Interviewer: The target is a pyridoxamine 5'-phosphate oxidase family protein from Microbacterium.

Target sequence: MIRTLSEQESLDLLPSASVGRLGFVDGGEVQIIPANYTVEDRGVLVVRTSSDGILSRLAHASPRVAFEVDYHDDHRGVGWSVLMNGSLRAVDDDEESPHVDSHRVIPWAGTSRTLRLRFRAQRVTGRQVRRVRDPLAEDD

Starting nanobody: QVQLQESGGGLVQAGGSLRLSCVASGRSISDYNMVWFRQAPGKERKFVAAIVGGETFYAESVKGRFTISRDNAKNTVHLQMNSLKPEDTAVYYCHSVHRYSGDSYWGKGTQVTVSS

Structure prediction before any mutation:
Amino acid sequence: MIRTLSEQESLDLLPSASVGRLGFVDGGEVQIIPANYTVEDRGVLVVRTSSDGILSRLAHASPRVAFEVDYHDDHRGVGWSVLMNGSLRAVDDDEESPHVDSHRVIPWAGTSRTLRLRFRAQRVTGRQVRRVRDPLAEDD
Amino acid sequence: QVQLQESGGGLVQAGGSLRLSCVASGRSISDYNMVWFRQAPGKERKFVAAIVGGETFYAESVKGRFTISRDNAKNTVHLQMNSLKPEDTAVYYCHSVHRYSGDSYWGKGTQVTVSS
């Protein structure tokens, strides 16, 4: 059984997780990579990465991308997914968080760098999935 | 399976305060994302505030004036509303979304009227 989630329900689920999947086109090929994120505001995520070449190139172009978050419990046969389409751009300003949790900043000279990307959702679709159970299996 | 009941609404002068409560029954709210929405007459239901675990989120129009909090022991979510304005007049709804299943429930709403 699949139920379509409202935009409101979908957005309200995003703080429940911390890992999603970023979808984008690079060199004519579709790419999907896992990424850590936090919710900065409703429909606005901060996505964190090491400064690898792919995500650095994406940030420069401010491209249209997809971001997907889900949760599935195979034993209970329930889950949800949220797919967002929106824009991605680099966030290079340490000033945004000087008065909050500063241990999120990883200051390091040399090779270890944190690239923060801001994703703004422009379209949000959510689904709930519930597997039909054997009559003897699922309790209230 | 979850029933939500709001209370604490009423008539208040501009600049005043109200505290809304949303009491849940049927299940513990600890596994739910808890959200307040409001709906003015003739308008769409709009997000006000959410609490997820220990994190809180607010609509821009209420930041600094409203505070959402959770008391898991009493199975209750609160919305403290300070510096109320006539534009805050609406029916306020409590909404829950289960973090694992996505099941959601709405309360029946409580009226808040802010007179100028």

All structures and outcomes here are computed predictions, not measurements.

Numbering each chain sequentially, what do the binder edits V35H, E55R and F57Y do?

Designer: Predicted affinity rises, and this becomes the incumbent. In CDR1, His35 keeps valine's contact with target Asp12 and adds a hydrogen bond to it. In CDR2, Tyr57 covers target Pro15 and Val39 as phenylalanine did, while Arg55 grazes Pro15 where glutamate had no steady partner. The new bond may help, but no edit is isolated.

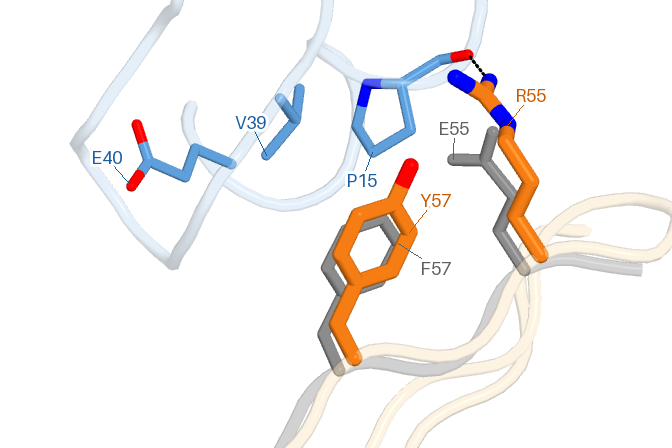
F57Y and E55R, with old side chains gray, new ones orange, and target Pro15, Val39 and Glu40 blue. These views use one predicted model apiece and draw its polar contacts as dashes; the description keeps to bonds found in a majority of the models.

Interviewer: What about N33T, R99Q and Y100L?

Designer: Predicted binding is far weaker. In the incumbent, Asn33 hydrogen-bonds to target Ser16 and the Asp12 backbone. In CDR3, the Arg99 backbone bonds to target Trp80, and Tyr100 rests against target Tyr71. The variant cannot be placed reliably, so what breaks is unclear.

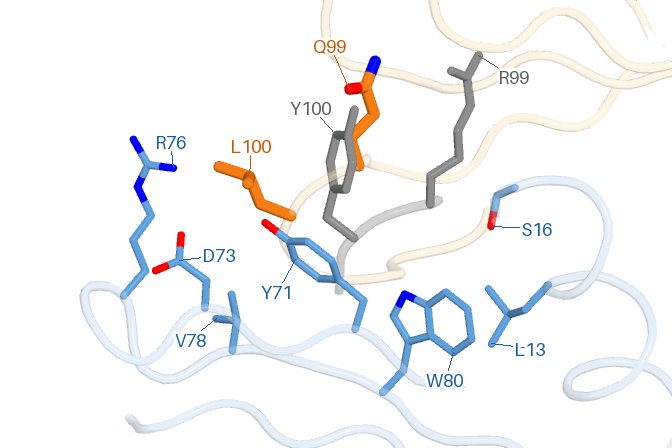
Y100L and R99Q near target Ser16, Tyr71 and Trp80.

Interviewer: And V52S, Y100F and S101G?

Designer: The predicted effect is strongly negative. Ser52 gives up valine's contact with target Pro15, and Gly101 loses serine's with target Val78. Phe100 reaches beyond target Tyr71, but the binder shifts, and Asn33 and His35 lose their bonds to target Asp12. The smaller side chains may remove supports that hold it in position.

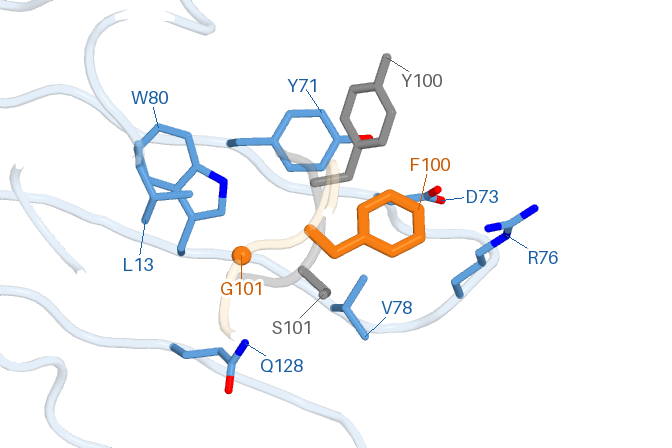
Y100F and S101G beside target Tyr71, Val78 and Gln128.

Interviewer: How do H35F and Y58F fare?

Designer: Predicted affinity rises sharply, and both edits enter the incumbent. Phe35 lies against target Asp12 without histidine's hydrogen bond, so that bond appears dispensable. Binder position 58 only skims target Asp41 either way, but Tyr57 now reaches target Asp41 and Arg42, and framework Lys63 forms a salt bridge with Asp41. Better seating along this edge could explain the gain, through either edit.

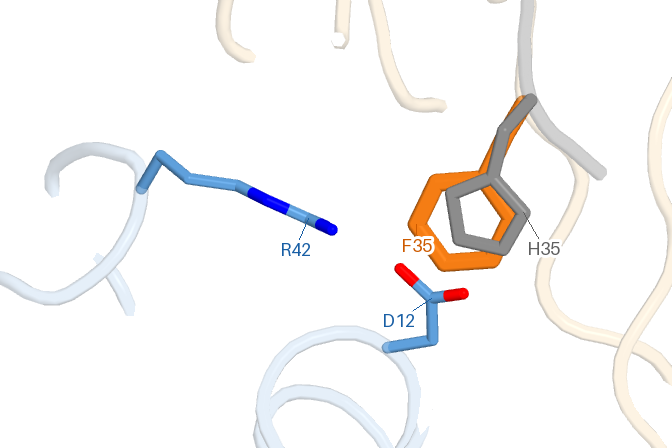
H35F with target Asp12 and Arg42.

Interviewer: What follows from F35W, H98E and Y100R?

Designer: This variant is much less likely to bind, by the model. Arg100 keeps tyrosine's contact with target Tyr71 but approaches target Arg76, probably causing repulsion. The bulkier Trp35 extends to target Pro15, while binder His95 loses a bond to target Gln8. Glu98, like the histidine it replaces, makes little contact.

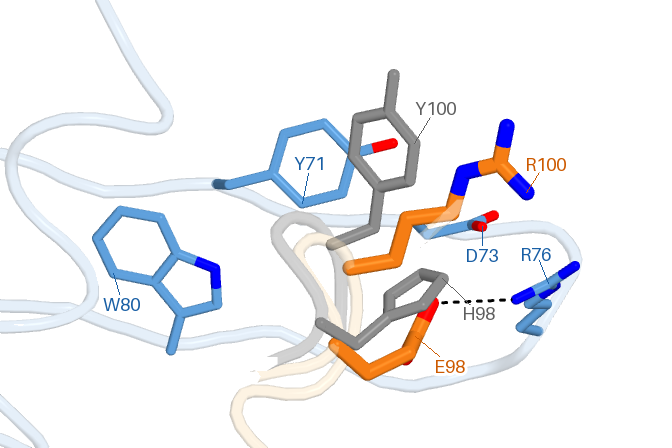
Y100R and H98E near target Tyr71, Asp73 and Arg76.

Interviewer: This step pairs G102P with D103E.

Designer: The pair is predicted to be very harmful. The incumbent's Asp103 hydrogen-bonds to target Gln128 and forms a salt bridge with target Arg130, while Gly102 skims the surface. Proline could constrain the loop and the longer glutamate could misplace the charge, but there is no trustworthy arrangement to check this against.

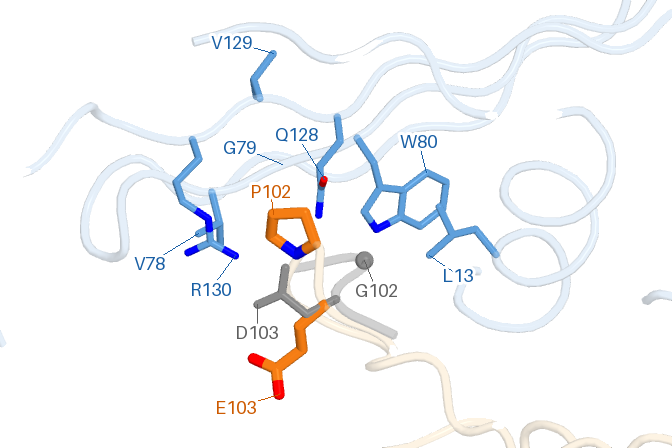
G102P and D103E overlaid on the earlier pose, near target Trp80, Gln128 and Arg130.

Interviewer: What about V52H with S101G?

Designer: Predicted affinity falls steeply. His52 retains the contact with target Pro15, but Gly101 loses serine's contact with target Val78 and its backbone bond to target Gln128. Glycine may loosen CDR3, although both steps containing it include other edits.

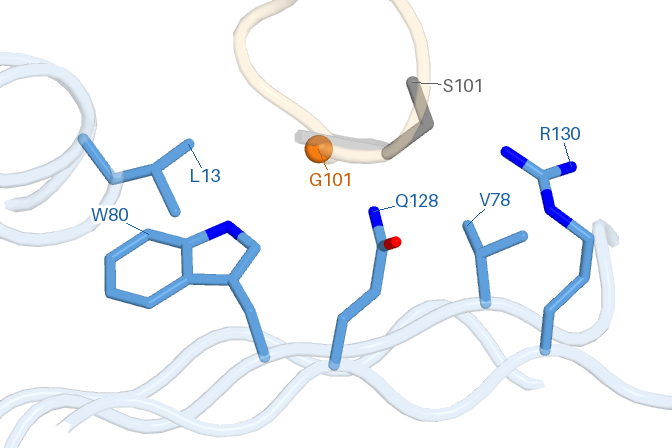
S101G among target Val78, Trp80 and Gln128.

Interviewer: And N33S with S101K?

Designer: Predicted binding is weaker. Ser33 still bonds to target Ser16 but loses the Asp12 backbone, perhaps because it is shorter. Lys101 preserves serine's contacts and adds target Leu136. That apparently does not compensate, and binder Tyr57 and Lys63 also let go of target Asp41.

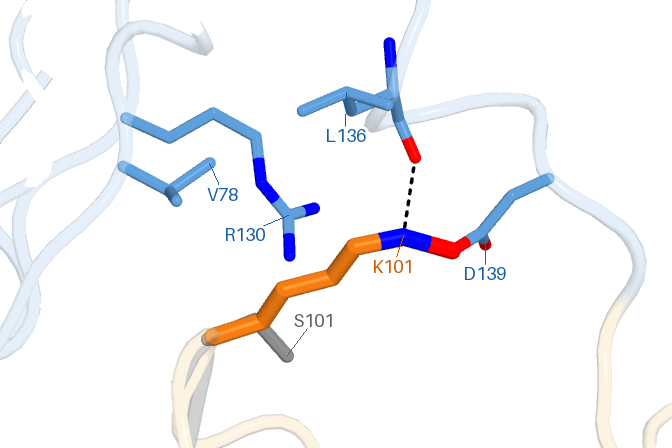
S101K with target Val78, Arg130 and Leu136.

Interviewer: What do R55K and Y57E do in CDR2?

Designer: Their predicted effect is negative. Tyr57 spans target Pro15, Val39, Asp41 and Arg42, whereas Glu57 holds only Val39, and binder Lys63 loses its salt bridge. An acid probably suits this partly nonpolar, partly acidic patch poorly. Lys55 merely brushes target Arg104, replacing an arginine with no lasting contact.

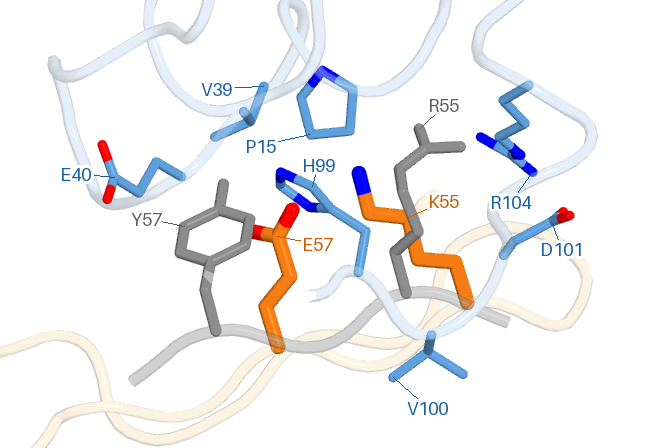
Y57E and R55K near target Pro15, Val39 and Arg104.

Interviewer: How about S101A, G102D and D103N?

Designer: Predicted affinity drops a long way. Asp102 takes over Asp103's bonds to target Gln128 and Arg130, leaving Asn103 nearly idle, and Ala101 moves toward target Leu5 and Leu13. The binder shifts, and Asn33 loses its bonds to target Asp12 and Ser16. Moving the acid along the loop may pull the interface out of register.

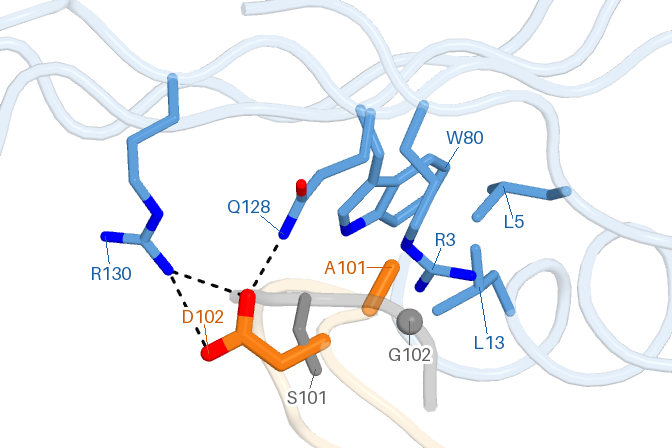
S101A and G102D near target Leu13, Gln128 and Arg130, with the old binder overlaid on the new pose.

Interviewer: What happens with F35K and R99V?

Designer: By the model, binding becomes far less likely. The incumbent's Phe35 meets target Asp12, and its Arg99 lies against target Ser16 while bonding to Trp80 through the backbone. Lysine might seem a natural partner for Asp12, but burying a charge is costly. With no reliable placement for the variant, the cause stays open.

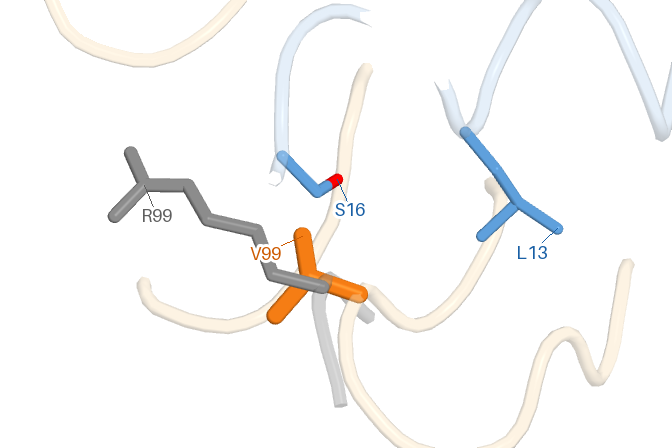
R99V beside target Leu13 and Ser16.

Interviewer: And N33H, Y57F and Y100W?

Designer: Together they are predicted to be harmful. His33 concentrates on target Ser16 and abandons the Asp12 backbone. Phe57 keeps only target Val39 from tyrosine's broad footprint, and binder Glu60 nears the like-charged target Asp41. These changes seem to outweigh the backbone bond that Trp100 adds to target Trp80 while staying on Tyr71.

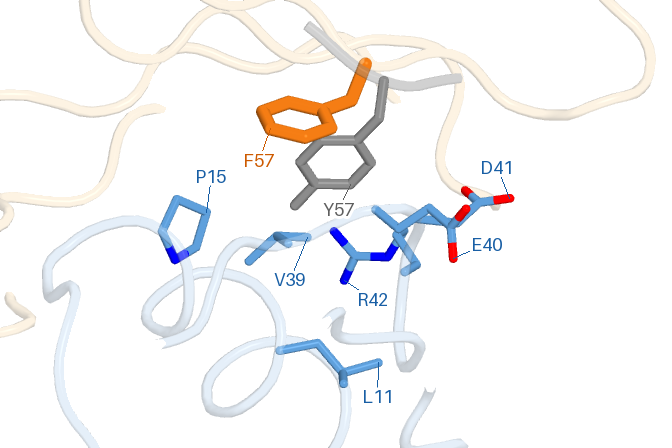
Y57F with target Pro15, Val39, Asp41 and Arg42.

Interviewer: This step combines F58I and H95F.

Designer: Predicted binding is much weaker. His95 hydrogen-bonds to target Gln8 and Asp12, whereas phenylalanine only leans on Asp12, plausibly leaving polar groups unsatisfied. Ile58 has no steady partner, and the contacts of binder Tyr57 and Lys63 with target Asp41 disappear, so either edit could matter.

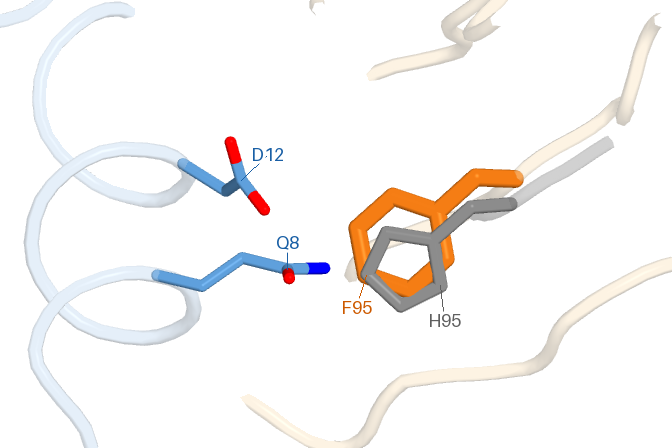
H95F facing target Gln8 and Asp12.

Interviewer: What about Y57H and H95Q?

Designer: The predicted effect is heavily negative. His57 touches target Val39 and bonds to its backbone, but surrenders the rest of tyrosine's patch. Gln95 keeps the bond to target Asp12 and loses Gln8. Hydrogen-bonding ability alone seems insufficient without the matching shape.

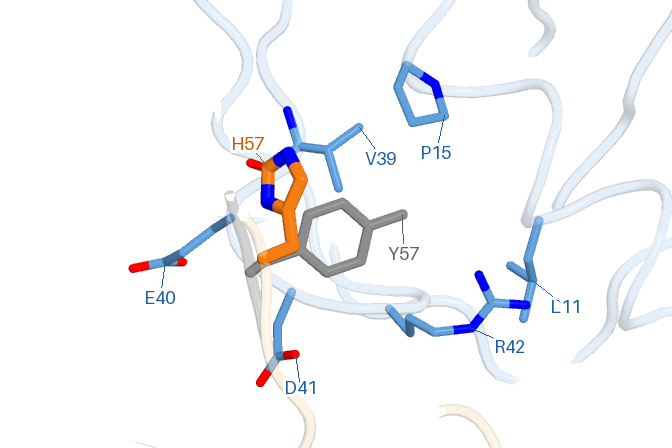
Y57H near target Pro15, Val39, Asp41 and Arg42.

Interviewer: How do V52R and R99P fare?

Designer: Predicted binding is stronger, and this becomes the incumbent. Arg52 keeps valine's contact with target Pro15 and adds hydrogen bonds to the backbone of Pro15 and Ser16, which suits a long side chain tipped with donors. Pro99 preserves arginine's contact with target Ser16 and its backbone bond to Trp80, which the binder's Tyr100 backbone now also engages. Proline may steady the loop, but the contributions cannot be separated.

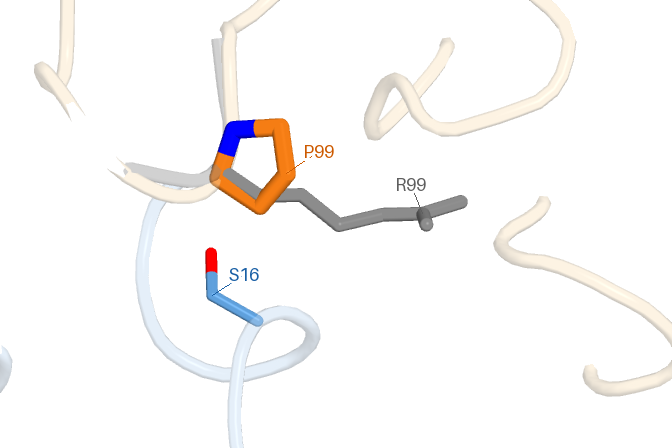
R99P beside target Ser16.

Interviewer: And F35V with G54D?

Designer: Predicted affinity falls sharply. Val35 touches target Pro15 instead of Asp12, the binder shifts, and Asn33 trades its usual bonds for one to the target's Ser16 backbone. Asp54 finds no steady partner where glycine grazed target Asp101. Lost aromatic bulk may unseat the binder, though the added acid could contribute.

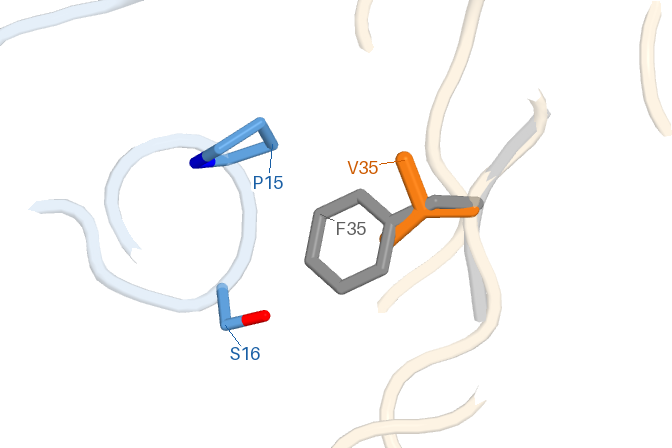
F35V near target Pro15 and Ser16, with the old binder overlaid on the new pose.

Interviewer: Which design comes out best overall?

Designer: The incumbent carrying V35F, V52R, E55R, F57Y, Y58F and R99P. Its predicted binding is far stronger than the starting design's, and its interface is modelled with confidence.

Final sequence: QVQLQESGGGLVQAGGSLRLSCVASGRSISDYNMFWFRQAPGKERKFVAAIRGGRTYFAESVKGRFTISRDNAKNTVHLQMNSLKPEDTAVYYCHSVHPYSGDSYWGKGTQVTVSS

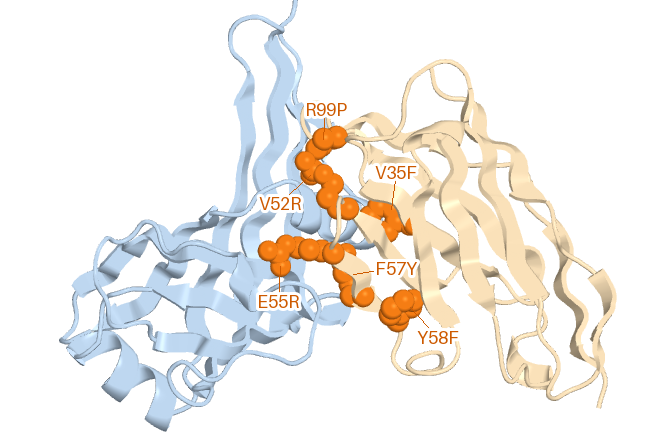
The final complex, with the target pale blue, the binder pale orange and side chains that differ from the start as orange spheres.

Interviewer: What does this target want from a binder?

Designer: Because the edits come in groups, preferences at single positions are inferences. Along the target helix from Gln8 to Ser16, the predictions favor well-placed hydrogen bonding from binder Asn33, His95 and Arg52, beside a medium-sized aromatic, Phe35. Over target Val39, Asp41 and Arg42, they favor the broad ring of Tyr57, with Phe58 next to it and Lys63 pairing with the acid.

In CDR3, they favor backbone bonds from Pro99 and Tyr100 to target Trp80, the Tyr100 ring against target Tyr71, a small Ser101 against target Val78, and a short acid at 103 facing target Gln128 and Arg130.

They disfavor designs with glycine at binder position 101, a moved or lengthened acid at 103, a positive charge near target Arg76, or replacements for Asn33, Tyr57 or His95. New contacts tend not to help predicted binding when they come at the cost of these anchors.